Substitutions in an antibody Fv against a cupin domain-containing protein

The target was a cupin domain-containing protein with this sequence: MHEVIHEGLVLARHIPASEAWGHDANSGLKFFSPDSDFIQVGSWAYPAGKELLAHSHNEAHRDVAWTQEVLYIRRGRLRARVYTPDDQLVTTLEAGEGDVLVLLRGGHGYDILEDGTQVLEIKNGPYLGPDVDRRRLA

The starting Fv, with its heavy chain (HC) and light chain (LC) each numbered sequentially, was: VH: EVQLQESGPSLVKPSQTLSLTCSVTGDSITSDGWSWIRKFPGNKLEYMGYIRTDGKPYYHPSLKSRISITRDTSKNQYYLQLNSVTTEDTATYYCARAELDYWGQGTSVTVSS VL: DIVLTQSPATLSVTPGDSVSLSCRASQSIDLALHWYQQKSHESPRLLIKYADLRHSGIPSRFSGSGSGTDFTLSINSVETEDFGMYFCQQSFQRPYTFGGGTKLEIK

Predicted structure:
Amino acid sequence: MHEVIHEGLVLARHIPASEAWGHDANSGLKFFSPDSDFIQVGSWAYPAGKELLAHSHNEAHRDVAWTQEVLYIRRGRLRARVYTPDDQLVTTLEAGEGDVLVLLRGGHGYDILEDGTQVLEIKNGPYLGPDVDRRRLA
Amino acid sequence: EVQLQESGPSLVKPSQTLSLTCSVTGDSITSDGWSWIRKFPGNKLEYMGYIRTDGKPYYHPSLKSRISITRDTSKNQYYLQLNSVTTEDTATYYCARAELDYWGQGTSVTVSS
Amino acid sequence: DIVLTQSPATLSVTPGDSVSLSCRASQSIDLALHWYQQKSHESPRLLIKYADLRHSGIPSRFSGSGSGTDFTLSINSVETEDFGMYFCQQSFQRPYTFGGGTKLEIK
Repeated sequence: MHEVIHEGLVLARHIPASEAWGHDANSGLKFFSPDSDFIQVGSWAYPAGKELLAHSHNEAHRDVAWTQEVLYIRRGRLRARVYTPDDQLVTTLEAGEGDVLVLLRGGHGYDILEDGTQVLEIKNGPYLGPDVDRRRLA
Repeated sequence: EVQLQESGPSLVKPSQTLSLTCSVTGDSITSDGWSWIRKFPGNKLEYMGYIRTDGKPYYHPSLKSRISITRDTSKNQYYLQLNSVTTEDTATYYCARAELDYWGQGTSVTVSS
Repeated sequence: DIVLTQSPATLSVTPGDSVSLSCRASQSIDLALHWYQQKSHESPRLLIKYADLRHSGIPSRFSGSGSGTDFTLSINSVETEDFGMYFCQQSFQRPYTFGGGTKLEIK
């Protein structure tokens, strides 16, 4: 797992497919997020017959001050540009099939490098519409 | 189609303030960032600064004490103000979208007594 | 400030030639290098963004490559409309800076 850090802030995580899905077969649960993240990311690898016990989550009020998002690269390739909260480029990351990207803070942009690239995006809501929810960097 | 056009004086006396306006059509001034760039005699380009979508400006450090970039959202315009000009500020001034994908035509400014 | 050094300063070619223009940064700028064309009495035109991404509407004979400190703009089979000035520009670290330019002229 690679973290993009700027002045003590973790801006993004890149979880390569080999790390996200390449644990020992049937090795259980892997967590990639500290408790303080607004979106908690983990992956599972369990054998047939494994029971995951039923539960529900208690209602809780959480102070969620900004949007975080998770990208799963189903196929293809993209390049992610990671910016500070001050709109300064820190680095670019390349992500391919099976990779997971977590965008935690600051700006980001994407360039699709391959025809047929497909990405699942997950982010915290509620969504407030494009004019309220986001600020275009350029 | 995004279009930018510079306007302002072509001649400014030393020690005075240079004031330029960029009028933007085809895009909202609040939807993108906006830059000022100048080209000196001899084809040297300088990125003077820009204003973010939220109105926060950034300036070249050598200009920081005398530059101001502001905007008027009701007029869809943004502005360059450069105080205490010298002959070394003689240049062609361009406004541009912050991605530098759309540029104005440029306006020639001479600083002379 | 990050200094961008362009070479050669002038490149004289015949239409149909293939050419390469160099831009070297004084420190790594990752992929944050962009290429512009400026013809006489015109505004600059964005050609390539982020080292190798061709801007919309730019002919495929233009391509970019490089990362870190060494970057190249390539023109495959130069056409008569390609003559003019070419500038590189970095957006990695403020203040953003331009190279000194390469003049592409007819031999």

All structures and effects on binding described here were computational predictions, not measurements.

1. The first round combined HC Y58N with LC Y50W. HC Y58 had no consistent contact, while LC Y50 lay against target R81 and hydrogen-bonded to target Y83. Against the starting parent, the pair was predicted to be about equivalent and was not kept. HC N58 made no steady contact either. LC W50 met target R81 and L89 and formed a backbone hydrogen bond with target R79, but LC R94 lost its salt bridge to target D86. Gains and losses may have cancelled.

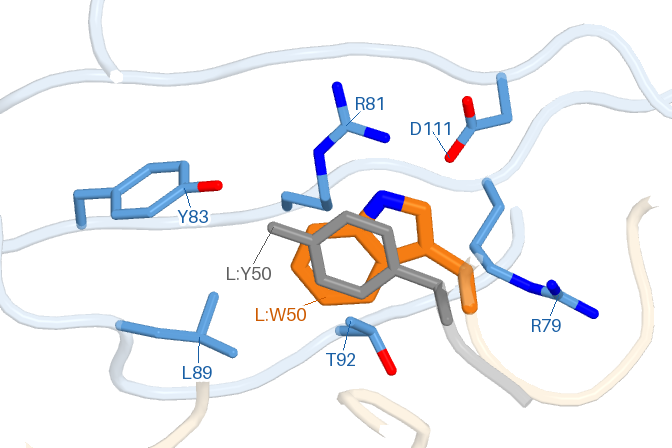
LC Y50W near target R79, R81, Y83 and L89, with the old side chain gray, the new one orange and target residues blue. The close-ups each come from a single predicted structure, whose polar contacts are dashed; a bond that most other predictions lack is treated as absent in the text.

2. HC E99K and LC Y96L replaced residues that grazed target A138 and D87, respectively. Predicted affinity stayed about where it was, and the parent was retained. HC K99 rested against target A138, and LC L96 had no stable contact. Neither original side chain seemed essential.

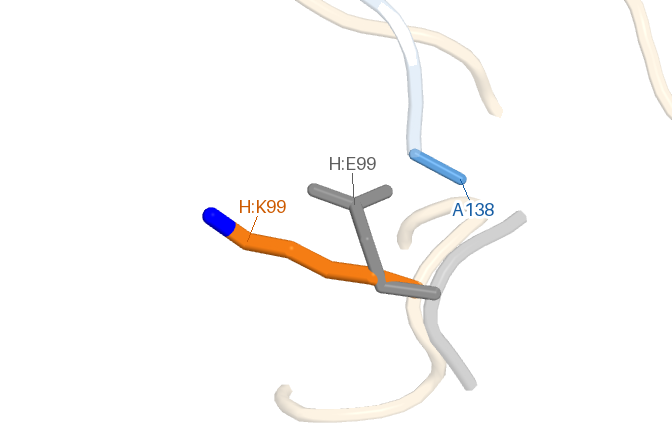
HC E99K beside target A138.

3. HC E99R changed the same glutamate at the edge of target A138, this time alone. Predicted binding improved greatly, and this design became the parent. HC R99 sat near the like-charged target R136, and LC D30 lost a hydrogen bond to target T91. Both would normally be unfavorable, so the contacts did not explain the gain.

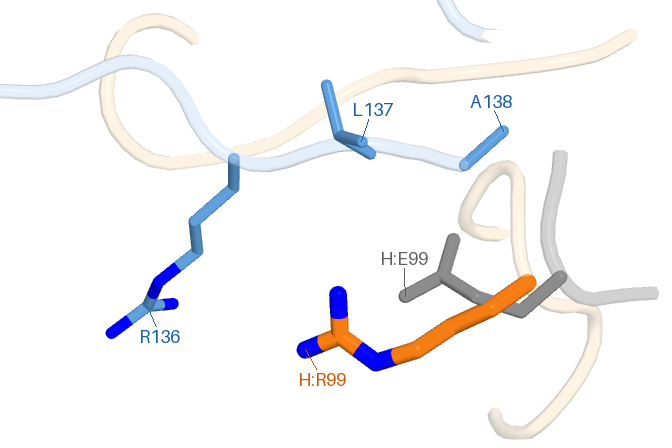
HC E99R with target R136, L137 and A138.

4. HC Y58M came with LC D52A. In the parent, HC Y58 now hydrogen-bonded to target D86, and LC D52 formed a salt bridge with target R79. The pair fared far worse in the prediction and was discarded. The complex could not be modelled with confidence. Removing two polar interactions was a plausible cause, though their shares could not be separated.

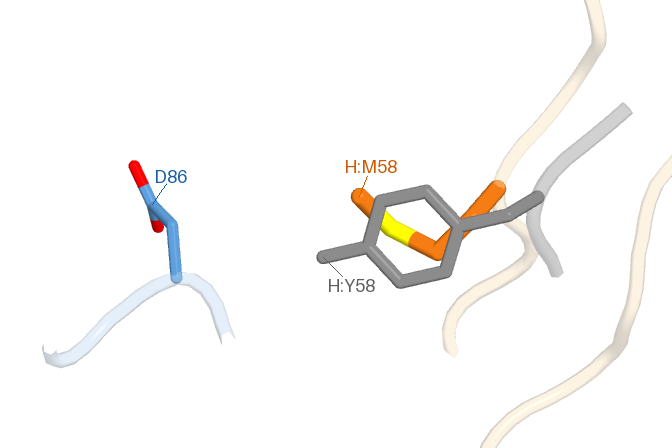
HC Y58M beside target D86.

5. HC R99L replaced the arginine near target R136. It weakened predicted affinity, so the arginine stayed. HC L99 settled against target A138, HC Y58 gained packing against target D86, and LC D30 recovered its hydrogen bond to target T91. These added contacts did not account for the decline. Since lysine had brought no gain in the round 2 pair, the benefit seemed particular to arginine.

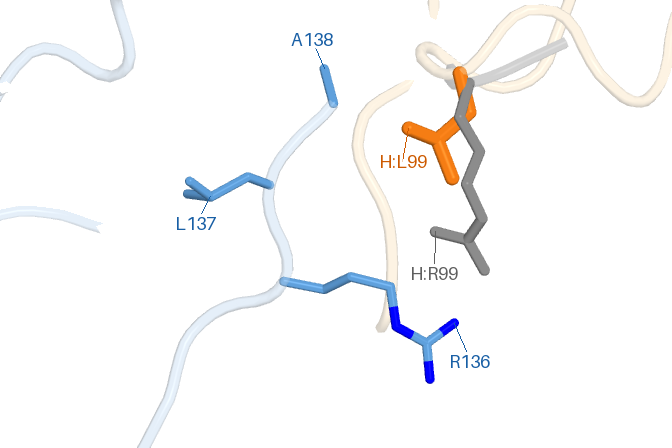
HC R99L with target R136, L137 and A138.

6. HC T53S removed a methyl group from a residue that leaned on target R135. Computed binding improved, and the substitution was carried forward. HC S53 only brushed target R135 and R136, and HC D54 also eased off target R135. The smaller side chain may have relieved crowding against this target loop.

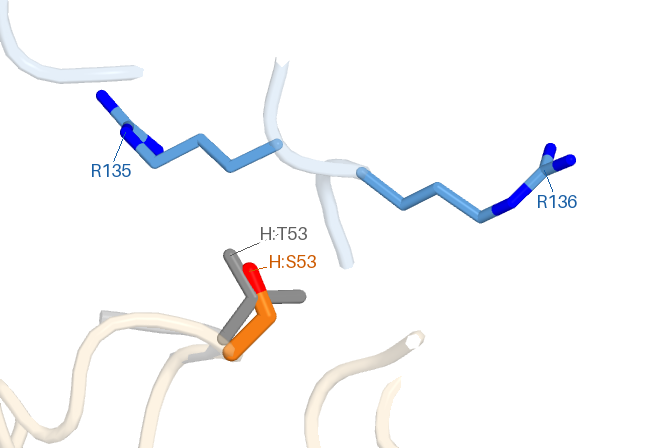
HC T53S near target R135 and R136.

7. LC L31I/L53H changed two leucines, the first touching target R79 and T92, the second target D111. Relative to the parent, the variant was predicted to be far worse and was dropped. Both new residues kept those partners, and LC I31 added target R81. However, hydrogen bonds were lost from LC D30 to the target T92 backbone and from LC Y50 to target R81. Either new shape could have displaced these neighbors.

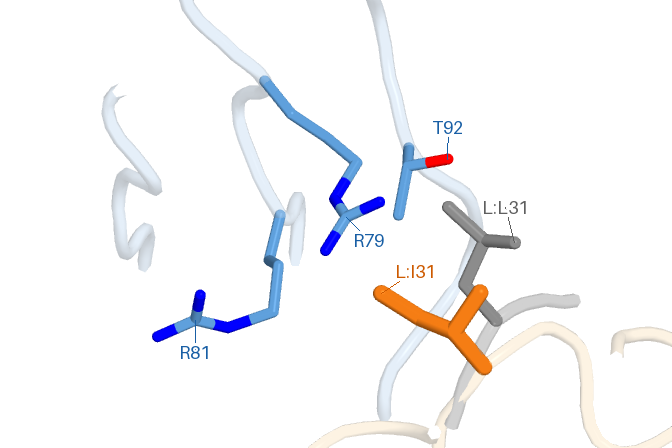
LC L31I with target R79, R81 and T92.

8. HC P57T altered a CDR-H2 residue with no lasting target contact. Expected affinity was essentially unchanged, and the parent stood. HC T57 likewise made no steady contact. Its neighbor HC K56 gained a salt bridge to target D86, perhaps too exposed to solvent to add much.

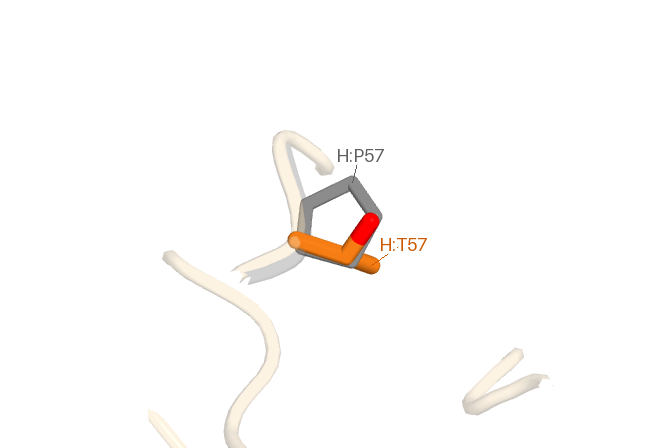
HC P57T, with no target residue close enough to be drawn.

9. HC D54G and LC A32V changed residues in slight contact with target R135 and L89, respectively. Predicted binding deteriorated sharply, and neither was kept. No reliable bound arrangement emerged. Glycine may have loosened CDR-H2, or valine may have crowded target L89, but neither was tested alone.

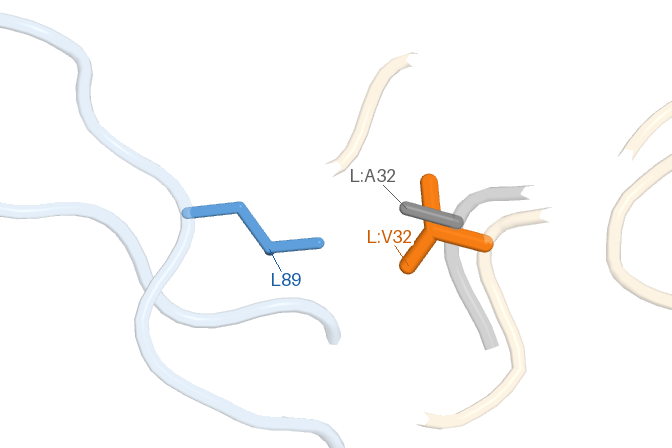
LC A32V beside target L89.

10. HC G33P was paired with LC Q93R. The glycine had no regular contact, and the glutamine only skimmed target Q88. The pair was computed to be better than the parent and replaced it. HC P33 fitted against target R136, L137 and A138, while HC D32 lost its packing against target R136 but kept the salt bridge. LC R93 lay along target Q88, hydrogen-bonding to it and to the target L89 backbone. Either set of new contacts, or both, could have supplied the gain.

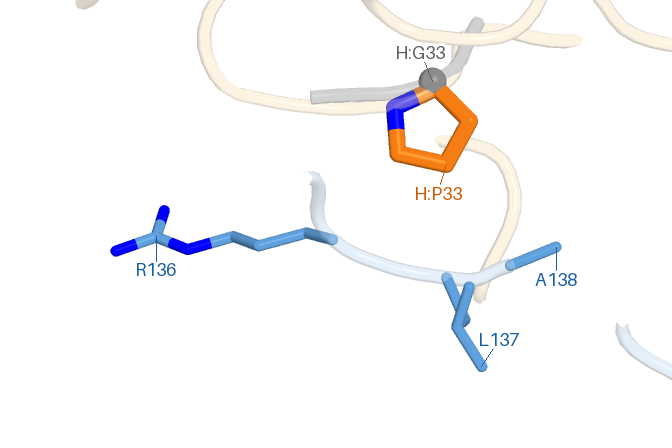
HC G33P with target R136, L137 and A138.

11. LC Y50I replaced a tyrosine that lay against target R81 and hydrogen-bonded to it. Modelled affinity fell steeply, so the tyrosine stayed. LC I50 still touched target R81 but could not make that bond, and LC D30 lost its bond to the target T92 backbone. Tryptophan had been tolerated in the round 1 pair, suggesting that this site suited a flat aromatic ring, a common partner for arginine.

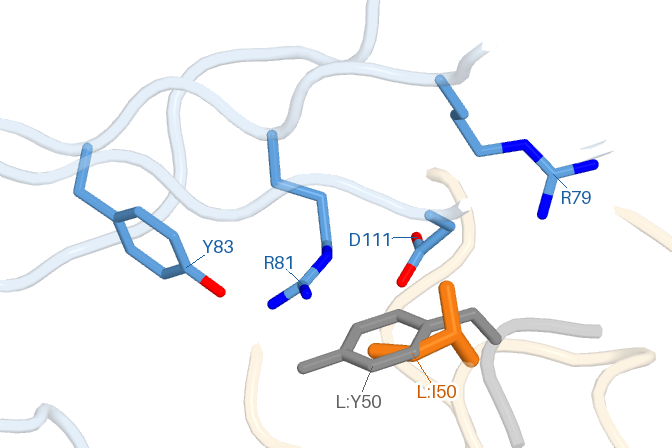
LC Y50I among target R79, R81, Y83 and D111.

12. HC S31R lengthened a residue at the fringe of target R136. Predicted binding held steady, and the serine was retained. HC R31 made only glancing contact with target D131 and R136, probably too little to matter.

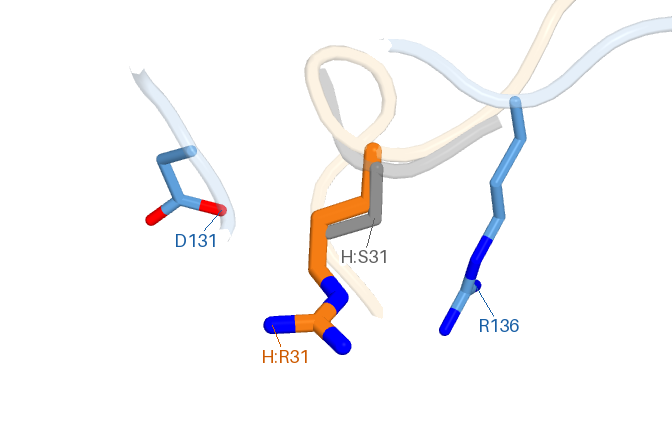
HC S31R near target D131 and R136.

13. HC D32V replaced the aspartate that formed a salt bridge with target R136. The prediction placed it below the parent, and it was set aside. HC V32 packed against target R136, and HC R99 reached target A138. Meanwhile, HC P33 lost its packing with target R136, and HC Y50 and A98 lost theirs with target A138. The salt bridge probably helped position the target's C-terminal residues.

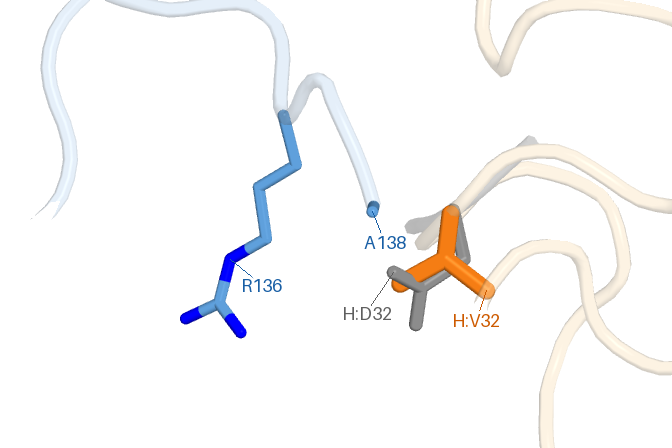
HC D32V with target R136 and A138.

14. HC S31H was combined with LC D52S. HC S31 lightly touched target R136, and LC D52 held the salt bridge to target R79. The pair lowered predicted affinity and was not adopted. LC S52 scarcely reached target R79, although hydrogen bonds appeared from HC H31 to target D131 and from LC Y50 to target Y83. The lost salt bridge was the likeliest cause, consistent with round 4, but neither round isolated it.

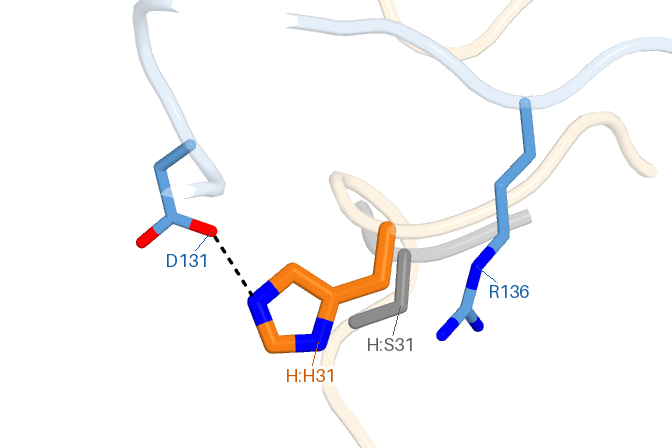
HC S31H near target D131 and R136.

The best design came from round 10 and carried HC G33P/T53S/E99R and LC Q93R. It was predicted to bind far better than the start, with a confidently modelled interface.

Its sequence was: VH: EVQLQESGPSLVKPSQTLSLTCSVTGDSITSDPWSWIRKFPGNKLEYMGYIRSDGKPYYHPSLKSRISITRDTSKNQYYLQLNSVTTEDTATYYCARARLDYWGQGTSVTVSS VL: DIVLTQSPATLSVTPGDSVSLSCRASQSIDLALHWYQQKSHESPRLLIKYADLRHSGIPSRFSGSGSGTDFTLSINSVETEDFGMYFCQQSFRRPYTFGGGTKLEIK

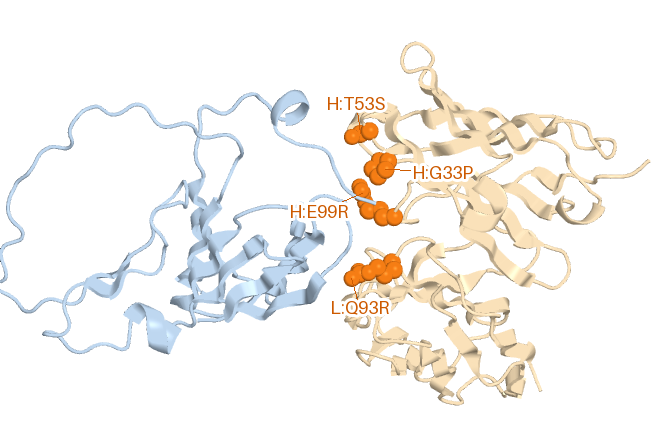
The final complex, with the target pale blue, the binder pale orange and the side chains that differ from the start as orange spheres.

At the target's C-terminal loop, R135 to A138, the predictions favored an aspartate at HC 32 to pair with target R136, a small serine at HC 53, and arginine at HC 99, whose large benefit remained unexplained. Proline at HC 33 against this loop and arginine at LC 93 against target Q88 and L89 were favored as a pair. In the best model, target D86 and D87 were met by LC R94, HC Y58 and HC R52, and target L89 by LC F92, although none of these was tested alone.

Along the target's strands, the predictions favored an aromatic residue at LC 50 against target R81 and, less certainly, an acidic one at LC 52 opposite target R79 and leucines at LC 31 and 53. They argued against aliphatic replacements at HC 32, HC 99 or LC 50, against combining HC D54G with LC A32V, and against changes that cost LC D30 its hydrogen bond to the target T92 backbone. Overall, they favored preserving these charge pairs and hydrogen bonds over simply adding contacts.